# Substitutions in a minibinder against a YopX domain protein

Target, a YopX domain-containing protein from Campylobacter jejuni: MKLQDFDFRIWNNETERYETNKPLISLLMIDVLTRVAHLNGNKFEIELWTGYFDKNGNKIYENDIIKNESLEEIYYITRDNTYKMFKIIIYDKDCNENLYRKKNPADINLLKMLVSDKNMSVIGNIHENPELLKC

Starting binder, 74 residues: NIELRMWKIVFKKLVKLITKLINSGKFSPEEKKQLKKYLKQFQDALDDDDDDDFDPDEADDQVMAAIKYIAKIL

Backbone model:
């Protein structure tokens, strides 16, 4: 079995921090795996690992914000609610001040191609660094 | 003692999950064999009367290995 095939992290909306209490993390994930929807309302968010690493060896998770240094693009990693697939929302810096222009979303195959070029770096995530997606 | 009690709750829930998966009929003989190994591991941990030698880092490693395996085969 390859344990590196799956990983996750949990965001706590009440404390505004990622969870570090290890037995609590396990309890929350076991509940998800038993298909019981009883994470206390919107208190905890589970963010899945994409299976890919950035150029610095950091794991790329759902809700990460990554930068393509060669193209000056920012990617927001999310999931399609309908199909449960990873989606990539691409942001160009518009020549207009304080505006990002959304491009058509891409799927995980784009991320696979981009990480092979070693140009990608995780620069934050939507919870801790929401300003990265604002103009 | 508080951390041990939390880990025992984790073990009990994990045993319930693994038991349901084994009985579901959805997994290959090889997957069931591995699930049964995890089941015995956590049942033995629950039956251990000696709380003084409890290692929370070992418990975390063992539980996370089982969680990651189950997530992969689901």
């Amino acid at each position: 079995m390859k344990l590196q095939d799956f990983d996750f992290r949990i965001w706590n909306n009440e404390t505004e921090r990622y969870e570090t209490n290890k037995p609590l993390i396990s309890l929350l994930m076991i509940d998800v795996l038993t298909r019981v929807a009883h994470l206390n309302g919107n208190k905890f968010e589970i963010e899945l690992w994409t299976g890919y690493f950035d150029k610095n060896g950091n794991k790329i998770y759902e809700n990460d914000i990554i930068k393509n240094e060669s193209l000056e693009e920012i990617y927001y990693i999310t999931r399609d609610n309908t199909y449960k697939m990873f989606k990539i929302i691409i942001y160009d810096k518009d020549c207009n001040e304080n505006l990002y222009r959304k491009k058509n979303p891409a799927d995980i195959n784009l991320l696979k191609m981009l990480v092979s070029d070693k140009n990608m770096s995780v620069i934050g995530n939507i919870h801790e660094n929401p300003e990265l997606l604002k103009c | 003692n508080i951390e041990l009690r939390m880990w025992k709750i984790v073990f009990k829930k994990l045993v319930k999950l693994i038991t349901k998966l084994i009985n579901s009929g959805k997994f290959s003989p090889e997957e069931k064999k591995q699930l049964k190994k995890y089941l015995k591991q956590f049942q033995d941990a629950l039956d251990d009367d000696d709380d003084d030698d409890f290692d929370p880092d070992e418990a975390d490693d063992q539980v996370m290995a089982a969680i990651k395996y189950i997530a992969k085969i689901l």

The binder's first and third helices lay across a largely hydrophobic site. It combined the target's helical Pro23, Leu27, Met29, Ile30 and Leu33 with its N-terminal Met1, Phe6 and Phe8, and was bordered by charged residues such as Lys22 and Asp31. All structures and binding changes here were computed, not measured.

Each mutant was built on, and compared with, the best design so far. Substitutions are in the binder, and their contact partners are target residues.

## 1. Leu17Asp

Leu17, in helix 1, touched Leu33 and Thr34. With aspartate, the modelled interface improved, and the substitution was kept. Asp17 retained only Thr34, while binder Lys13 gained Ile30 and helix 3 contacts shifted. A polar side chain may suit this edge, beside the threonine hydroxyl.

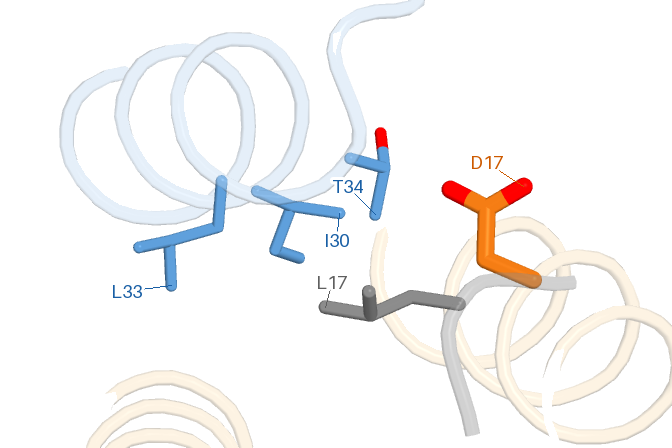
Leu17Asp near target Ile30, Leu33 and Thr34, with the old side chain gray, the new one orange and target residues blue. These views use one predicted model apiece and draw its polar contacts as dashes; the text follows the consensus of the predictions, so the two can differ.

## 2. Tyr69Met

Tyr69, in helix 3, only grazed Leu3. Methionine was predicted to destabilize the complex greatly and was dropped. The mutant could not be placed reliably, and so slight an original contact does not explain the loss.

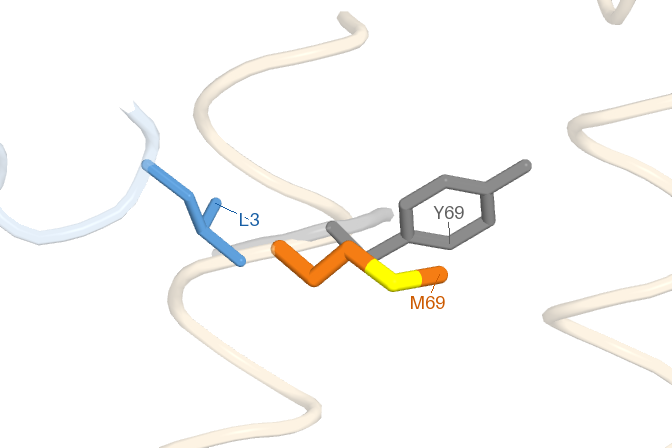
Tyr69Met beside target Leu3.

## 3. Ile2Arg, Met6Gln, Asp44Ala and Lys68Ala

Ile2 and Asp44 had no consistent partners, Met6 touched Pro23, and Lys68 lay against Leu3 and Phe6, hydrogen bonding to the latter's backbone. The mutant was superior by the score, so all four carried forward. Gln6 and Ala68 preserved the packing without that bond, and binder Ala71 regained Phe6. No single cause could be identified.

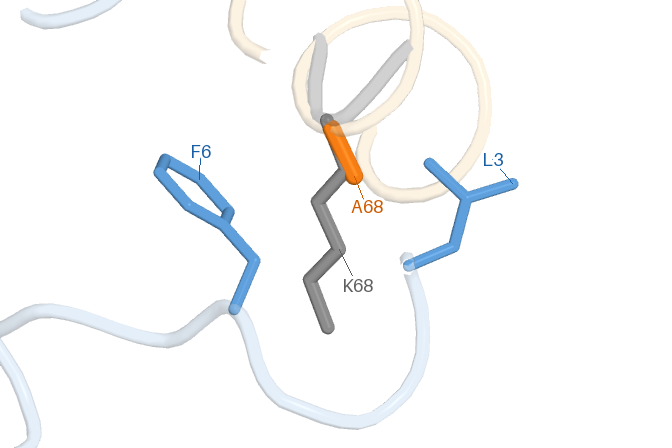
Lys68Ala beside target Leu3 and Phe6.

## 4. Gln6Tyr, Ala71Val, Lys72Ile and Leu74Ile

Gln6 touched Pro23, Ala71 met Phe6 and Leu33, Lys72 brushed Met1, and Leu74 contacted Leu33. The combination was expected to reduce affinity sharply and was discarded. No trustworthy binding arrangement emerged. Three added beta-branched residues might have strained the end of helix 3, though none was tested alone.

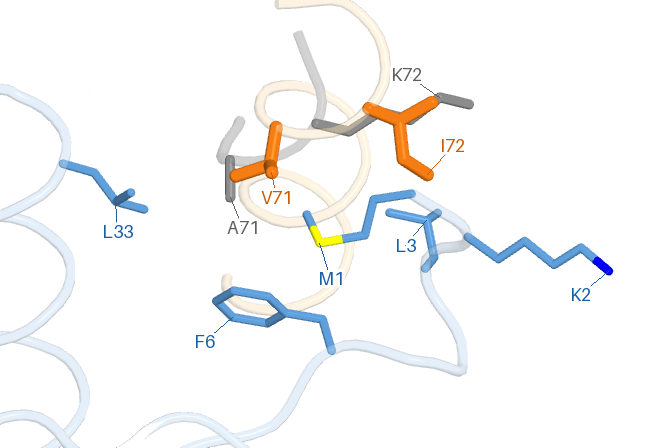
Ala71Val and Lys72Ile, overlaid on the earlier design's pose, near target Met1, Phe6 and Leu33.

## 5. Ala71Phe

Ala71, late in helix 3, offered only a methyl group to Phe6 and Leu33. Phenylalanine was predicted to boost binding and was retained. Its ring held both partners and reached Met1, while binder Ile67 recovered Met29. It probably filled hydrophobic space that alanine had left empty.

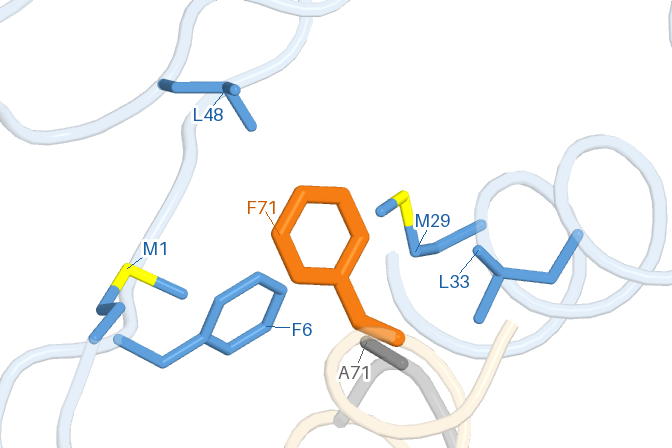
Ala71Phe among target Met1, Phe6, Met29, Leu33 and Leu48.

## 6. Ala68Leu

Ala68 rested against Phe6. With leucine the modelled interface deteriorated severely, so alanine stayed. Leu68 only skimmed Leu3 and Phe6, binder Met64 lost Phe6 and Phe8, and binder Ile67 lost Phe6. Leucine's branched shape may have fitted poorly here, displacing its neighbours.

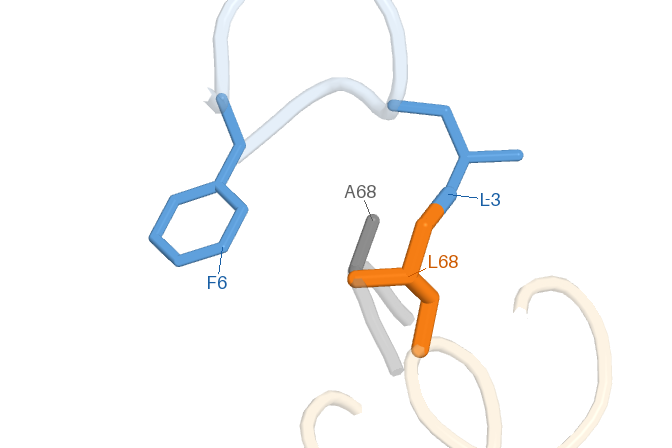
Ala68Leu beside target Leu3 and Phe6.

## 7. Ile9Ala

Ile9, in helix 1, leaned on Leu27. Alanine left predicted binding essentially unchanged and was not adopted. That contact faded, while binder Val10 gained Ser26 and Phe71 gained Leu48. The Ile9 contact was apparently dispensable or readily compensated.

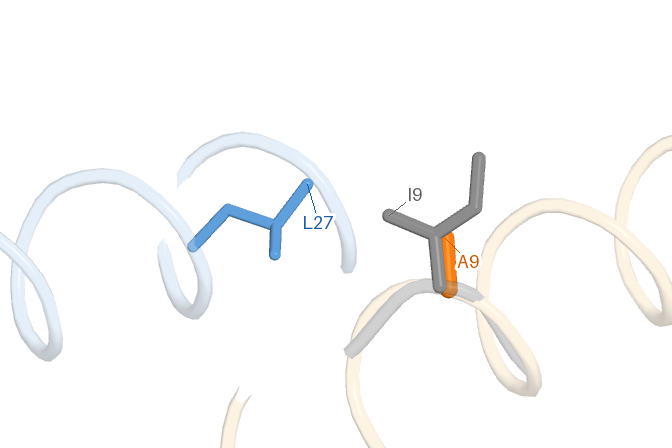
Ile9Ala beside target Leu27.

## 8. Val10Ala, Ile70Leu, Phe71Tyr and Leu74Phe

Val10 touched Pro23 and Leu27, and the other three all met Leu33, with Phe71 also contacting Met1 and Phe6. The mutant was far inferior by the score and was set aside. Tyr71 added Leu48 and a hydrogen bond to Arg79, but Ala10 lost Pro23, and Leu70 and Phe74 scarcely reached Leu33. Looser packing at both ends may have outweighed the gains.

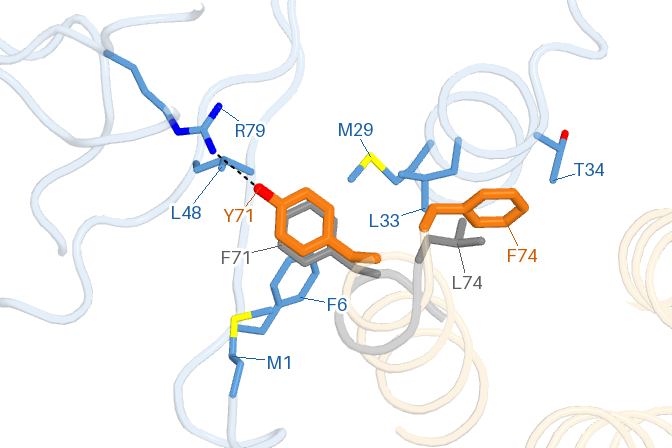
Phe71Tyr and Leu74Phe near target Phe6, Leu33, Thr34, Leu48 and Arg79.

## 9. Asp60Asn

Asp60, in helix 3, formed a salt bridge with Lys22. Expected affinity hardly moved with asparagine, and aspartate stayed. Asn60 still touched Lys22 without the charge pairing, suggesting that the bridge contributed little, as is common near solvent.

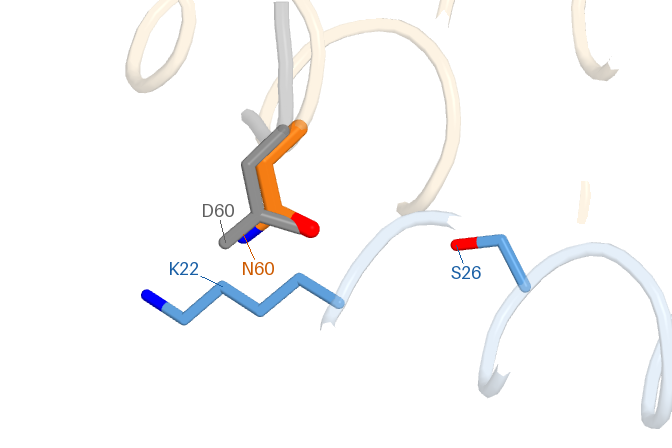
Asp60Asn near target Lys22 and Ser26.

## 10. Phe71Leu

Phe71 spanned Met1, Phe6 and Leu33. Leucine was predicted to diminish binding greatly and was rejected. It kept Phe6 and Leu33 but lost Met1. Hydrophobicity alone seemed insufficient, and the ring's reach and flat face probably mattered.

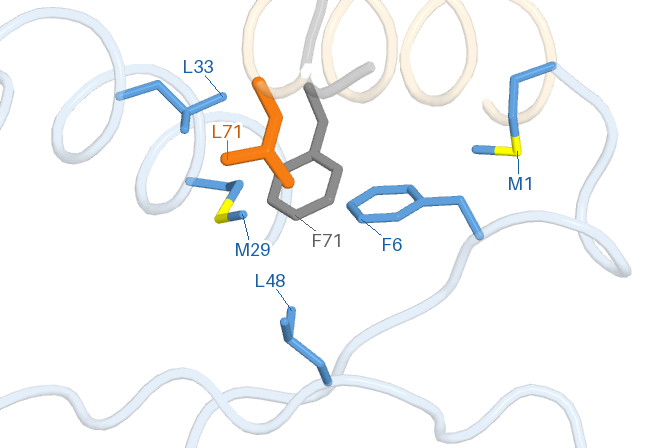
Phe71Leu among target Met1, Phe6, Met29, Leu33 and Leu48.

## 11. Gln6Lys

Gln6, in helix 1, lay against Pro23. Lysine was expected to reduce affinity, so glutamine remained. The Pro23 contact persisted, leaving no clear structural explanation, although a positive charge may be unwelcome near the target's Lys22.

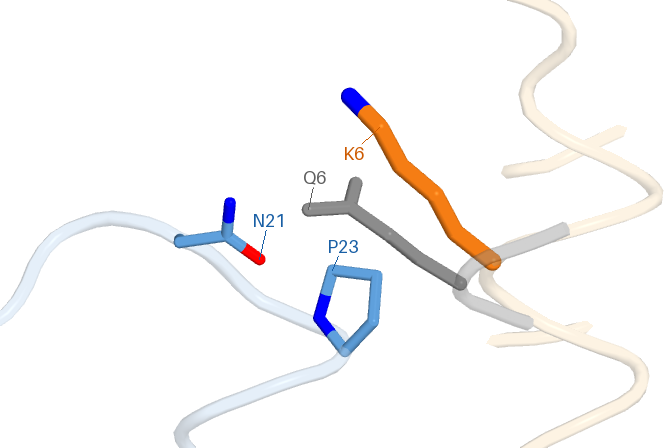
Gln6Lys near target Asn21 and Pro23.

## 12. Asp60Asn, Asp61Lys, Ala68Trp and Ile70Leu

In helix 3, Asp60 paired with Lys22, Asp61 had no regular partner, Ala68 touched Phe6, and Ile70 touched Leu33. Together the substitutions were predicted to stabilize the complex, and all were kept.

Trp68 lay across Lys2, Leu3 and Phe6 and hydrogen bonded to the Met1 backbone. Asn60 and Leu70 made only light contacts, and Lys61 no lasting ones. Elsewhere, binder Gln6 bonded to Asn21, Ile67 gained Phe8 and Phe71 gained Leu48. The broad indole, with its hydrogen-bond donor, plausibly suited the target's N-terminus, but its contribution was not isolated.

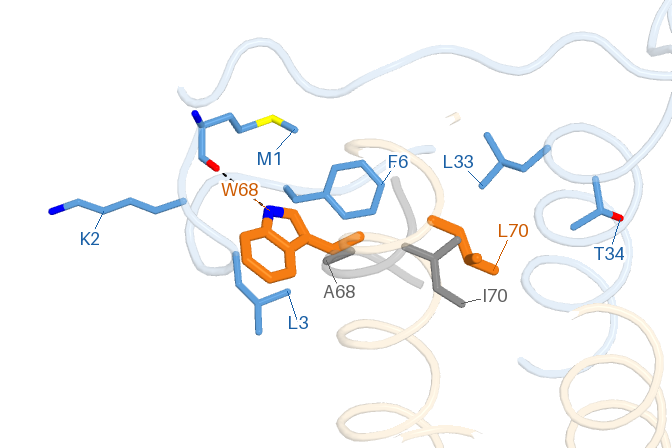
Ala68Trp and Ile70Leu near target Met1, Lys2, Leu3, Phe6, Leu33 and Thr34.

## 13. Leu14Phe, Asn60Tyr, Val63Asn and Ala65Trp

Leu14 contacted Ile30. Only glancing contacts linked Asn60 to Lys22 and Ser26, Val63 to Ser26 and Ile30, and Ala65 to Leu3. The modelled interface deteriorated greatly, and none was kept. Phe14 held Ile30, Tyr60 met Lys22, Asn63 bonded to Ser26, and Trp65 met Leu3. However, binder Gln6 and Trp68 lost their hydrogen bonds, perhaps because the added bulk shifted the helices.

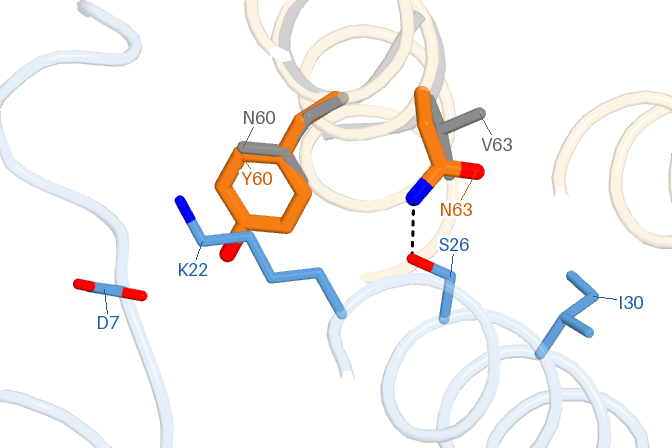
Asn60Tyr and Val63Asn near target Asp7, Lys22, Ser26 and Ile30.

## 14. Ile67Asp

Ile67 sat centrally, against Phe6, Phe8, Ser26, Met29 and Ile30. Aspartate was predicted to destabilize the complex severely and was discarded. Of those partners, only Phe6 remained. The likely cost was lost packing plus a carboxylate stripped of water in a nonpolar pocket.

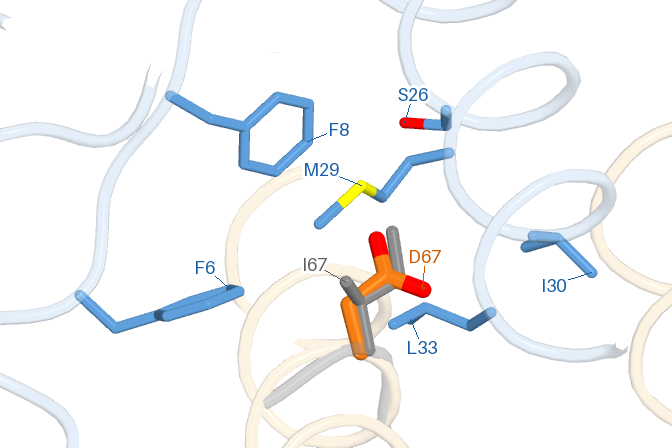
Ile67Asp among target Phe6, Phe8, Ser26, Met29, Ile30 and Leu33.

## 15. Lys16Ile, Leu39Ala, Trp68Lys and Phe71Ala

Lys16 and Leu39 had no consistent partners, whereas Trp68 and Phe71 together covered the target's N-terminus, Leu33 and Leu48. This mutant scored far below the best design so far and was dropped. Lys68 kept only Phe6, Ala71 lost Met1 and Leu48, and binder Asp17 lost a hydrogen bond to Thr34 and approached the like-charged Asp31. Removing both rings was a probable cause, although Leu39Ala could also have weakened the binder's fold.

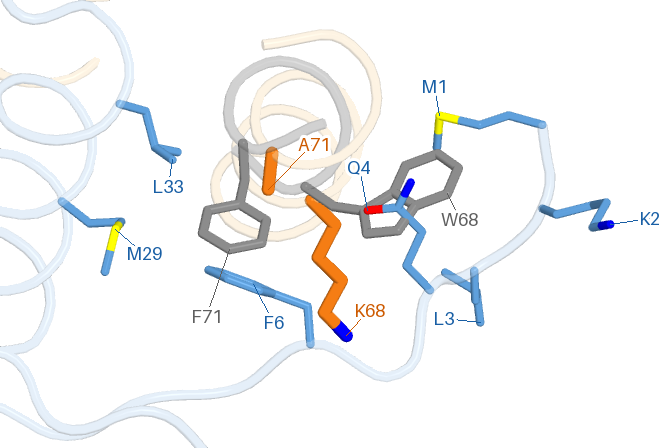
Phe71Ala and Trp68Lys near target Met1, Lys2, Leu3, Phe6 and Leu33.

## 16. Asn60Asp

Asn60 lightly touched Lys22 and Ser26. Returning to aspartate made no appreciable difference to predicted binding, so asparagine stayed. The salt bridge to Lys22 re-formed, again suggesting that it was worth little.

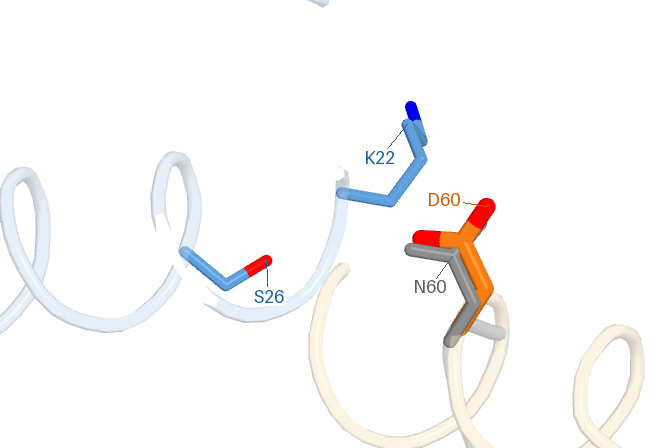
Asn60Asp near target Lys22 and Ser26.

## The final design

Mutant 12 was the best overall, far superior to the start by the score, and its interface was predicted with confidence. It carried Ile2Arg, Met6Gln, Leu17Asp, Asp44Ala, Asp60Asn, Asp61Lys, Lys68Trp, Ile70Leu and Ala71Phe.

Final sequence: NRELRQWKIVFKKLVKDITKLINSGKFSPEEKKQLKKYLKQFQAALDDDDDDDFDPDEANKQVMAAIWYLFKIL

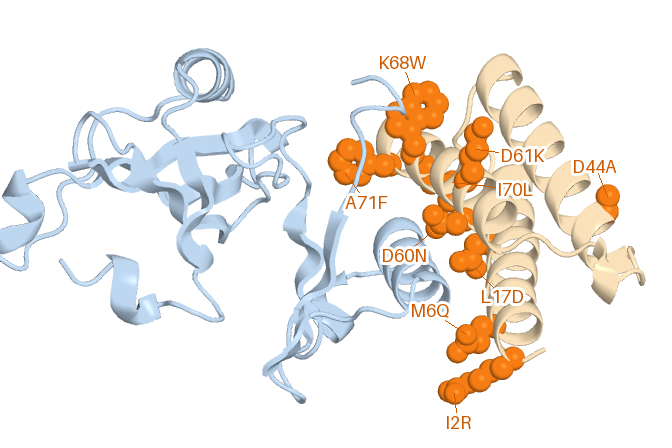
The final complex, with the target pale blue, the binder pale orange and side chains differing from the start as orange spheres.

## What the target wants

The predictions favored a hydrophobic anchor on binder helix 3: isoleucine at 67 among target Phe6, Phe8, Met29 and Ile30, and phenylalanine at 71 reaching Met1, Leu33 and Leu48. Met64 extended this packing. Tryptophan at 68 covered the target's N-terminus, though its support came only from combined substitutions.

On helix 1, Trp7, Val10 and Leu14 supplied nonpolar contacts with target Pro23 and Ile30, and Lys13 paired with target Asp31, but none was tested alone. At the edges, the predictions preferred aspartate to leucine at 17 and glutamine to lysine at 6. They tolerated alanine at 9 and either aspartate or asparagine at 60.

The predictions argued against aspartate at 67, leucine at 68 or 71, and methionine in place of Tyr69. New hydrogen bonds did not rescue mutants that disturbed existing contacts.